Biochemist: The target is the regulatory protein RecX from an unclassified Candidatus Arthromitus, possibly just one domain.

Target: MSREFIIAKNLALKLLNRYDKTQKEMKKYLLDKCVDPNVADNVIKYLLEYNFINDCRYARNYINKNLLKYGEKKIFFDLILKGLDSEFLKAEFSKISDEQKIEIGVKICKKKYDAIKDKFEGFKIRHKLFCHLIGKGYDYDLATKILDQVYSRN

Starting minibinder: SEEKKLERIAMLKFVIGLLLKALKVENSDDEDDEFVEFFLDEDFDDFMDKYSDDEEKLLEMIEELSKKVKDKEIVEIILEYFMDDFFNQ

Structural biologist: All structures and effects of sequence changes here are computed predictions, not measurements.

Biochemist: With L18D and D43A in the binder, is binding tightened or loosened?

Structural biologist: Greatly loosened, the prediction says, so the starting design remains the running best. Binder L18, in helix 1, rests against target F77. Aspartate still reaches that ring, but a charge probably suits it poorly. D43A also removes a marginal loop contact with target K112.

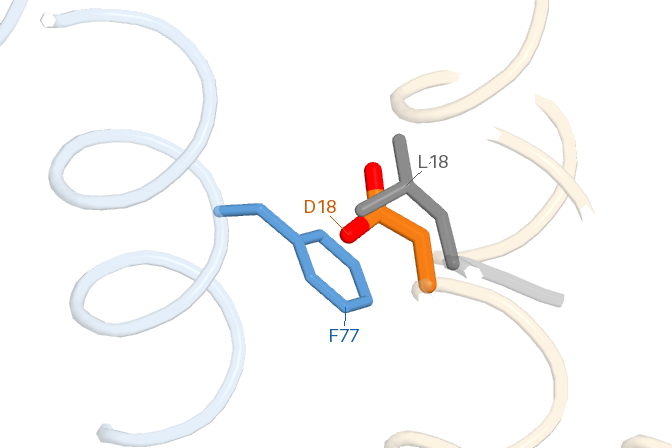
Binder L18D beside target F77, with the old side chain gray, the new one orange and target residues blue. Only one of the repeated predictions is pictured each time, with dashes for its possible hydrogen bonds; only those that persist from model to model count as bonds in the text.

Biochemist: Estimate whether A10V, D85E and Q89V improve, impair or maintain binding.

Structural biologist: They likely improve it, giving a new running best. In helix 1, A10 touches target C131, while valine also reaches F130 and I134, plausibly filling a hydrophobic patch. In helix 5, E85 keeps the hydrogen bond to target Y140's backbone but loses the salt bridge to K73. Terminal V89 meets Y140, as glutamine does. No substitution can be credited alone.

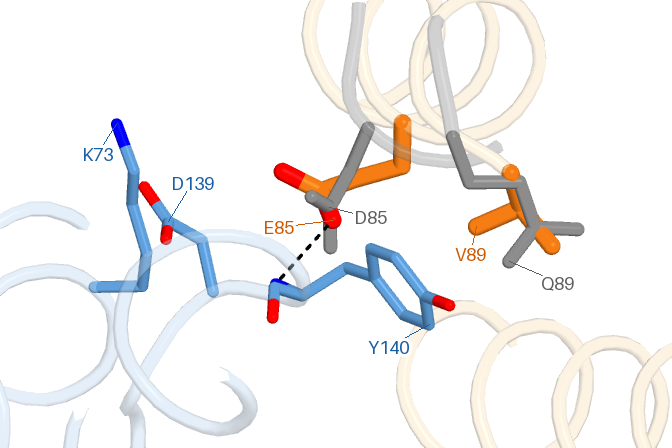
Binder D85E and Q89V with target K73, D139 and Y140.

Biochemist: Should V15Y and D45E go into the affinity-maturation round?

Structural biologist: Yes; predicted binding rises, and both join the running best. Y15 in helix 1 grazes target K73, where valine has no lasting contact. In helix 3, residue 45 switches its salt bridge from target K112 to K128. The whole binder shifts too, so the cause may not be local.

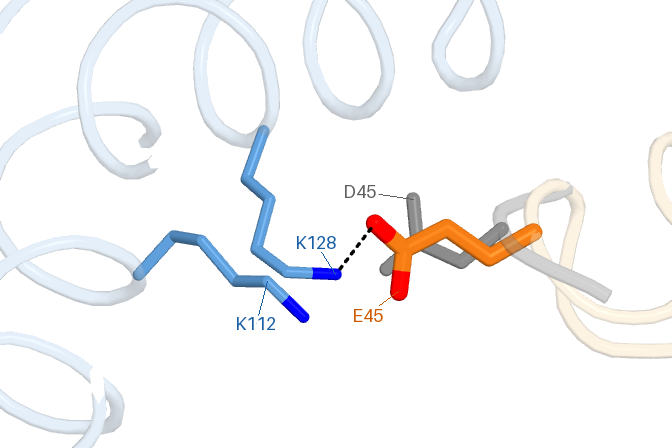
Binder D45E with target K112 and K128.

Biochemist: Do D32Y and Y81K tighten or loosen binding?

Structural biologist: Seemingly neither in the model, so neither is kept. Loop residue 32 gains a contact with target Y19. In helix 5, Y81 lies against target F76, F77 and K90, whereas lysine meets K73 and F77. Gains and losses may cancel.

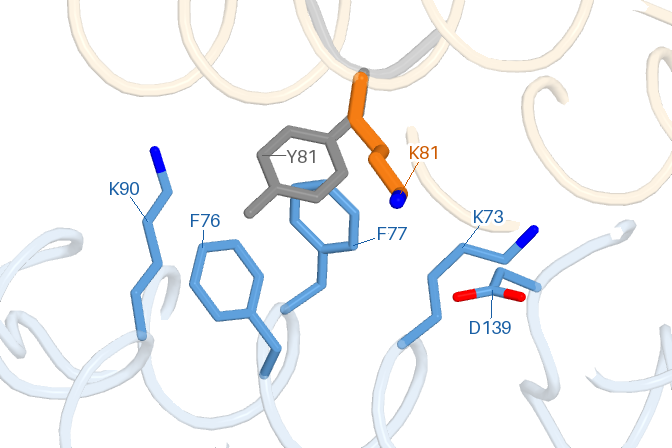
Binder Y81K with target K73, F76, F77, K90 and D139.

Biochemist: What is your estimate for Y15V with V89L?

Structural biologist: They likely impair binding, and are dropped. Reverting to V15 removes the light touch on target K73, and neighboring binder F14 loses K73 too. Residue 89 meets target Y140 either way. That hints that Y15 helps, without isolating it.

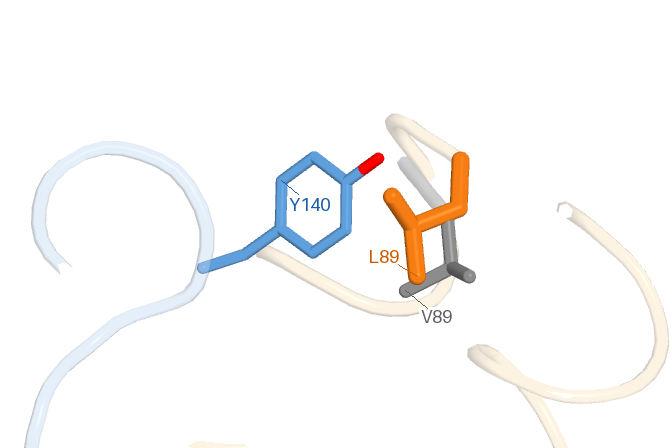
Binder V89L beside target Y140.

Biochemist: Should D32L and E85D go forward?

Structural biologist: No; they are predicted to undermine binding. L32 gains a contact with target E25. In the running best, E85 now bridges to target K73, touches D139 and Y140, and hydrogen-bonds to Y140's backbone. Aspartate keeps only the salt bridge, so glutamate's extra reach may matter in this pose.

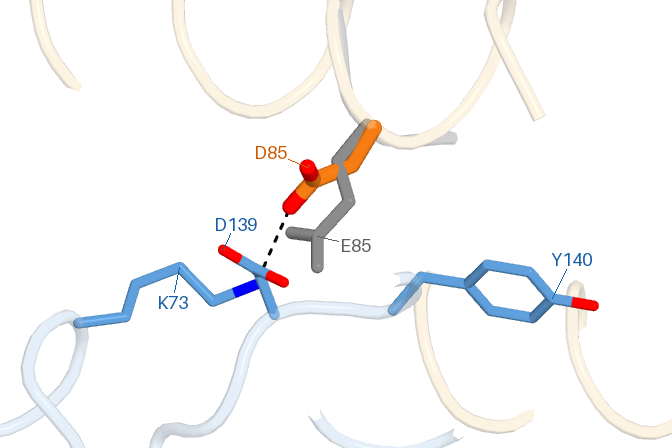
Binder E85D with target K73, D139 and Y140.

Biochemist: With E31M, F44V and E85H, is binding tighter or looser?

Structural biologist: Far looser, by the look of the model, so all are discarded. F44 in helix 3 covers target I134 and G135; the smaller valine retains only G135. H85 gives up the K73 salt bridge and the Y140 contacts, and M31 loses faint loop contacts. The binder also moves, further obscuring which loss matters most.

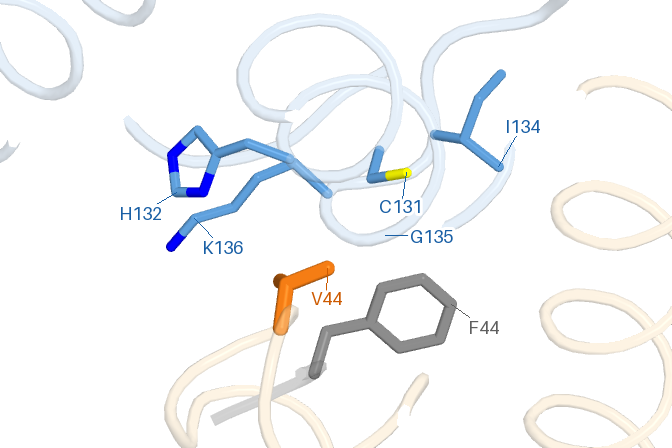
Binder F44V with target C131, H132, I134, G135 and K136.

Biochemist: Would L18Y and K21S improve, impair or maintain binding?

Structural biologist: Likely maintain it, so the running best stands. Beyond leucine's contact with target F77, Y18 reaches L81 and hydrogen-bonds to K74 and D78. One turn along, S21 only brushes the L81 that lysine leans on, and binder F38 loses target D78. The added contacts bring no net predicted gain.

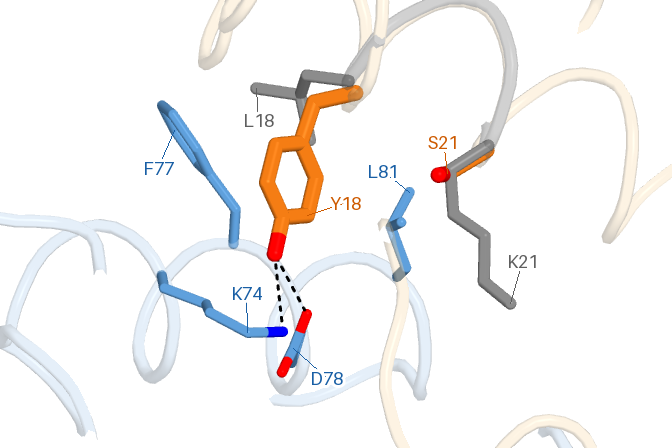
Binder L18Y and K21S with target K74, F77, D78 and L81.

Biochemist: Do L6E, E34K and Y81K belong in the maturation round?

Structural biologist: No; modelled binding weakens. E6 in helix 1 turns a slight contact with target H127 into a hydrogen bond and bridges to K128. Residue 34 stays unengaged, while K81 keeps only target F77. Binder F14 and F44 both lose target I134, which may outweigh the polar gains. Y81K also appears in a neutral variant, so it cannot simply take the blame.

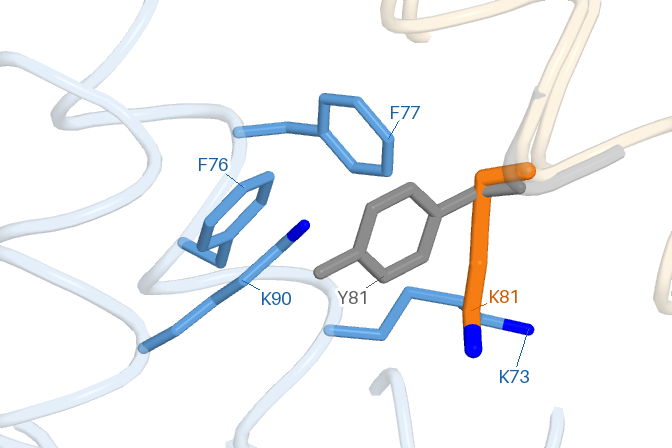
Binder Y81K with target K73, F76, F77 and K90.

Biochemist: Do L40V and I77G tighten or loosen the complex?

Structural biologist: They loosen it in the prediction, and are left out. Binder I77 in helix 5 nestles against target F76, F77 and I80. Glycine hardly reaches F77, probably leaving a gap and making the helix less stable. V40 also loses light loop contacts with target K74 and G135.

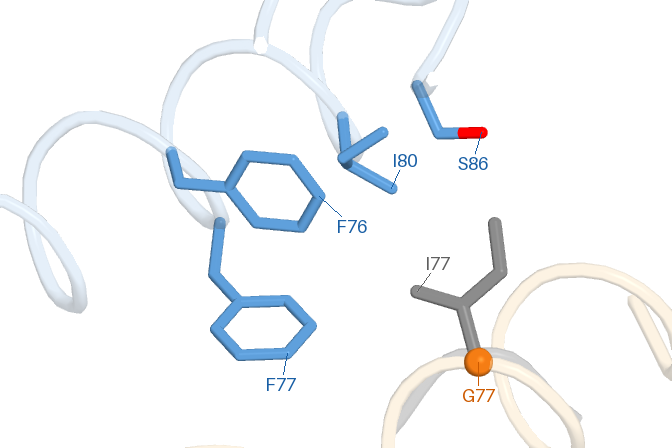
Binder I77G with target F76, F77, I80 and S86.

Biochemist: How would you estimate M11L with L18W?

Structural biologist: They likely maintain binding, and are not carried forward. L11 in helix 1 keeps target Y140 and adds I134. W18 spreads from target F77 onto K74, D78 and L81, while binder F38 again loses D78. Position 18 apparently accommodates large rings without clear benefit.

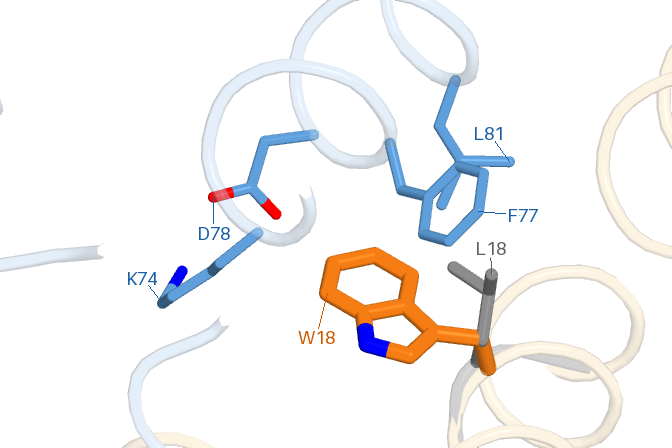
Binder L18W with target K74, F77, D78 and L81.

Biochemist: Should V25L, E34V and I77L go in?

Structural biologist: Optional; predicted binding is about the same, and the running best stays. L25 in helix 1 makes fuller contact with target L81, and V34 in helix 2 finds Y19. L77 preserves isoleucine's contacts with target F76, F77 and I80, suggesting that hydrophobic bulk matters more there than exact shape.

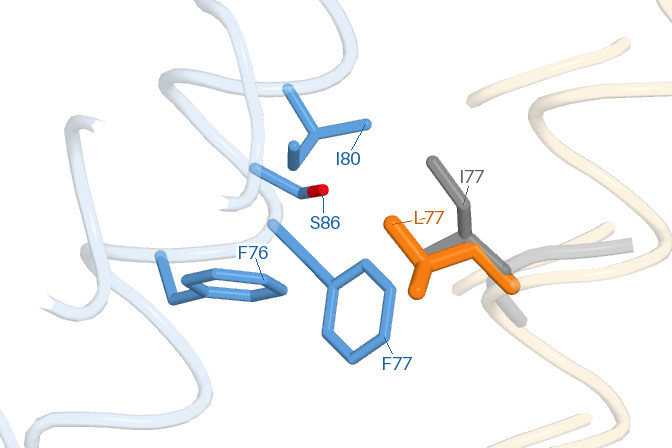
Binder I77L with target F76, F77, I80 and S86.

Biochemist: With F14D, E31D and D32L, is binding tightened or loosened?

Structural biologist: Drastically loosened, by the prediction, so none is kept. The model cannot place this variant reliably, leaving its contacts unknown. F14 normally sits against target K73 and I134, while loop residues 31 and 32 contribute little. Replacing that ring with a charge is my main suspect, though it is not isolated.

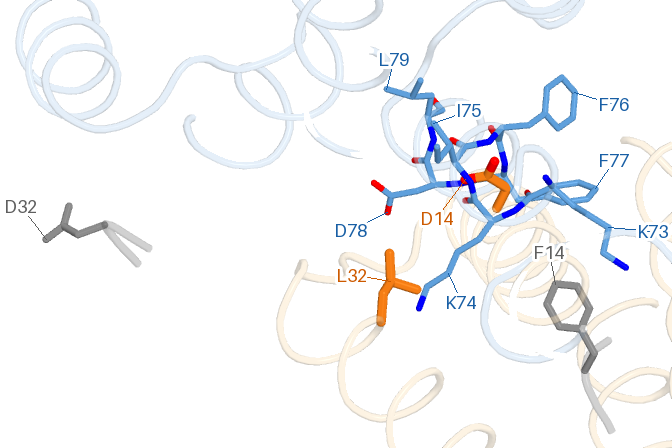
Binder F14D and D32L, with the variant laid onto the earlier design's pose, near target residues K73 through L79.

Biochemist: Estimate the effect of F38K and V89M.

Structural biologist: They likely improve binding, and this variant becomes the running best. F38 in helix 2 touches target K74 and D78; lysine makes no lasting contact, and binder V36 now meets D78. M89 stays on target Y140, and binder M11 regains I134. Rearrangement may help, but the substituted residues' own contacts do not explain the gain.

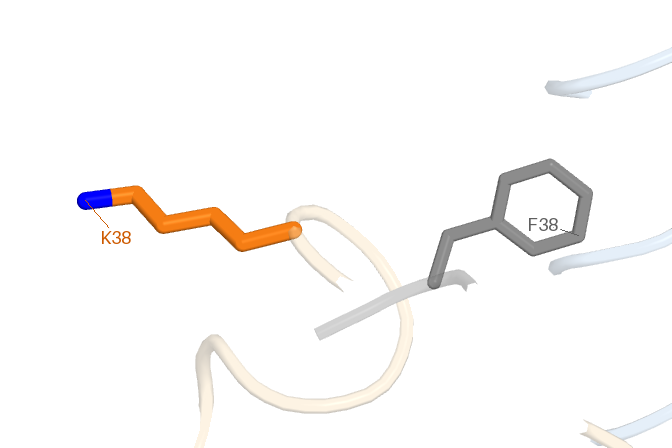
Binder F38K, with the old binder laid onto the new pose and no target residue close enough to draw.

Biochemist: Should E37K and E42P enter the maturation round?

Structural biologist: No; they are expected to weaken binding. E37 in helix 2 forms salt bridges with target K65 and K69 and also contacts Y70 and K74, while loop residue E42 pairs with target K136. Both replacements lose these contacts. This lysine-rich surface probably favors acidic partners.

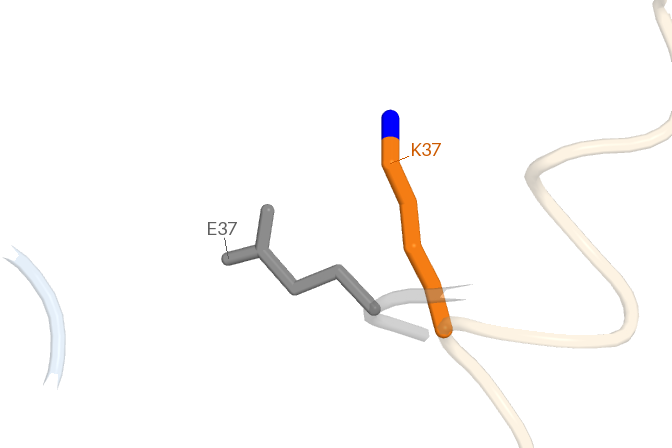
Binder E37K, with the old binder laid onto the new pose and no target residue close enough to draw.

Biochemist: Which design is best overall?

Structural biologist: The one carrying A10V, V15Y, F38K, D45E, D85E and Q89M. Its predicted binding is far better than the starting design's, and its interface is modelled with confidence.

Final binder: SEEKKLERIVMLKFYIGLLLKALKVENSDDEDDEFVEKFLDEDFEDFMDKYSDDEEKLLEMIEELSKKVKDKEIVEIILEYFMDEFFNM

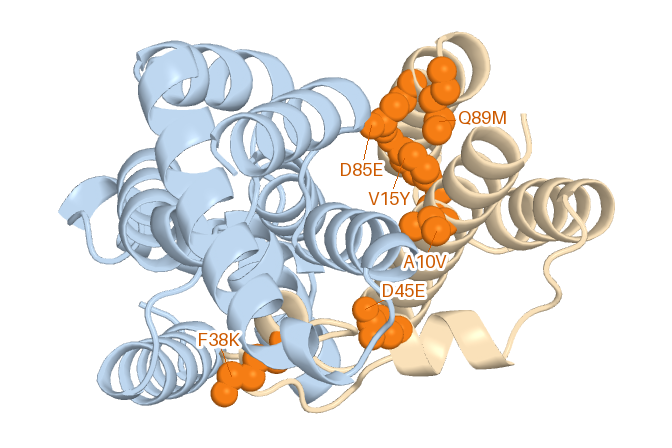
The whole final complex, with the target pale blue, the binder pale orange and side chains that differ from the start as orange spheres.

Biochemist: What does this target want from a binder?

Structural biologist: The predictions favor hydrophobic cover for two patches. Binder V10, M11, F14 and F44 address target F130, C131, I134, G135 and Y140, with M89 also on Y140. Binder L18, I74, I77, I78 and Y81 cover target F76, F77, I80 and L81. Leucine seems acceptable at binder positions 11 and 77, as do aromatics at 18.

Around those patches, the predictions favor acids facing lysines: binder E85 for target K73, E37 for K65 and K69, and D41 and E42 for K136. They argue against aspartate at binder positions 14 or 18, shrinking 44 or 77, and replacing the glutamates at 37, 42 or 85. Every variant combines substitutions, so these preferences remain inferences, and extra contacts alone do not guarantee better predicted binding.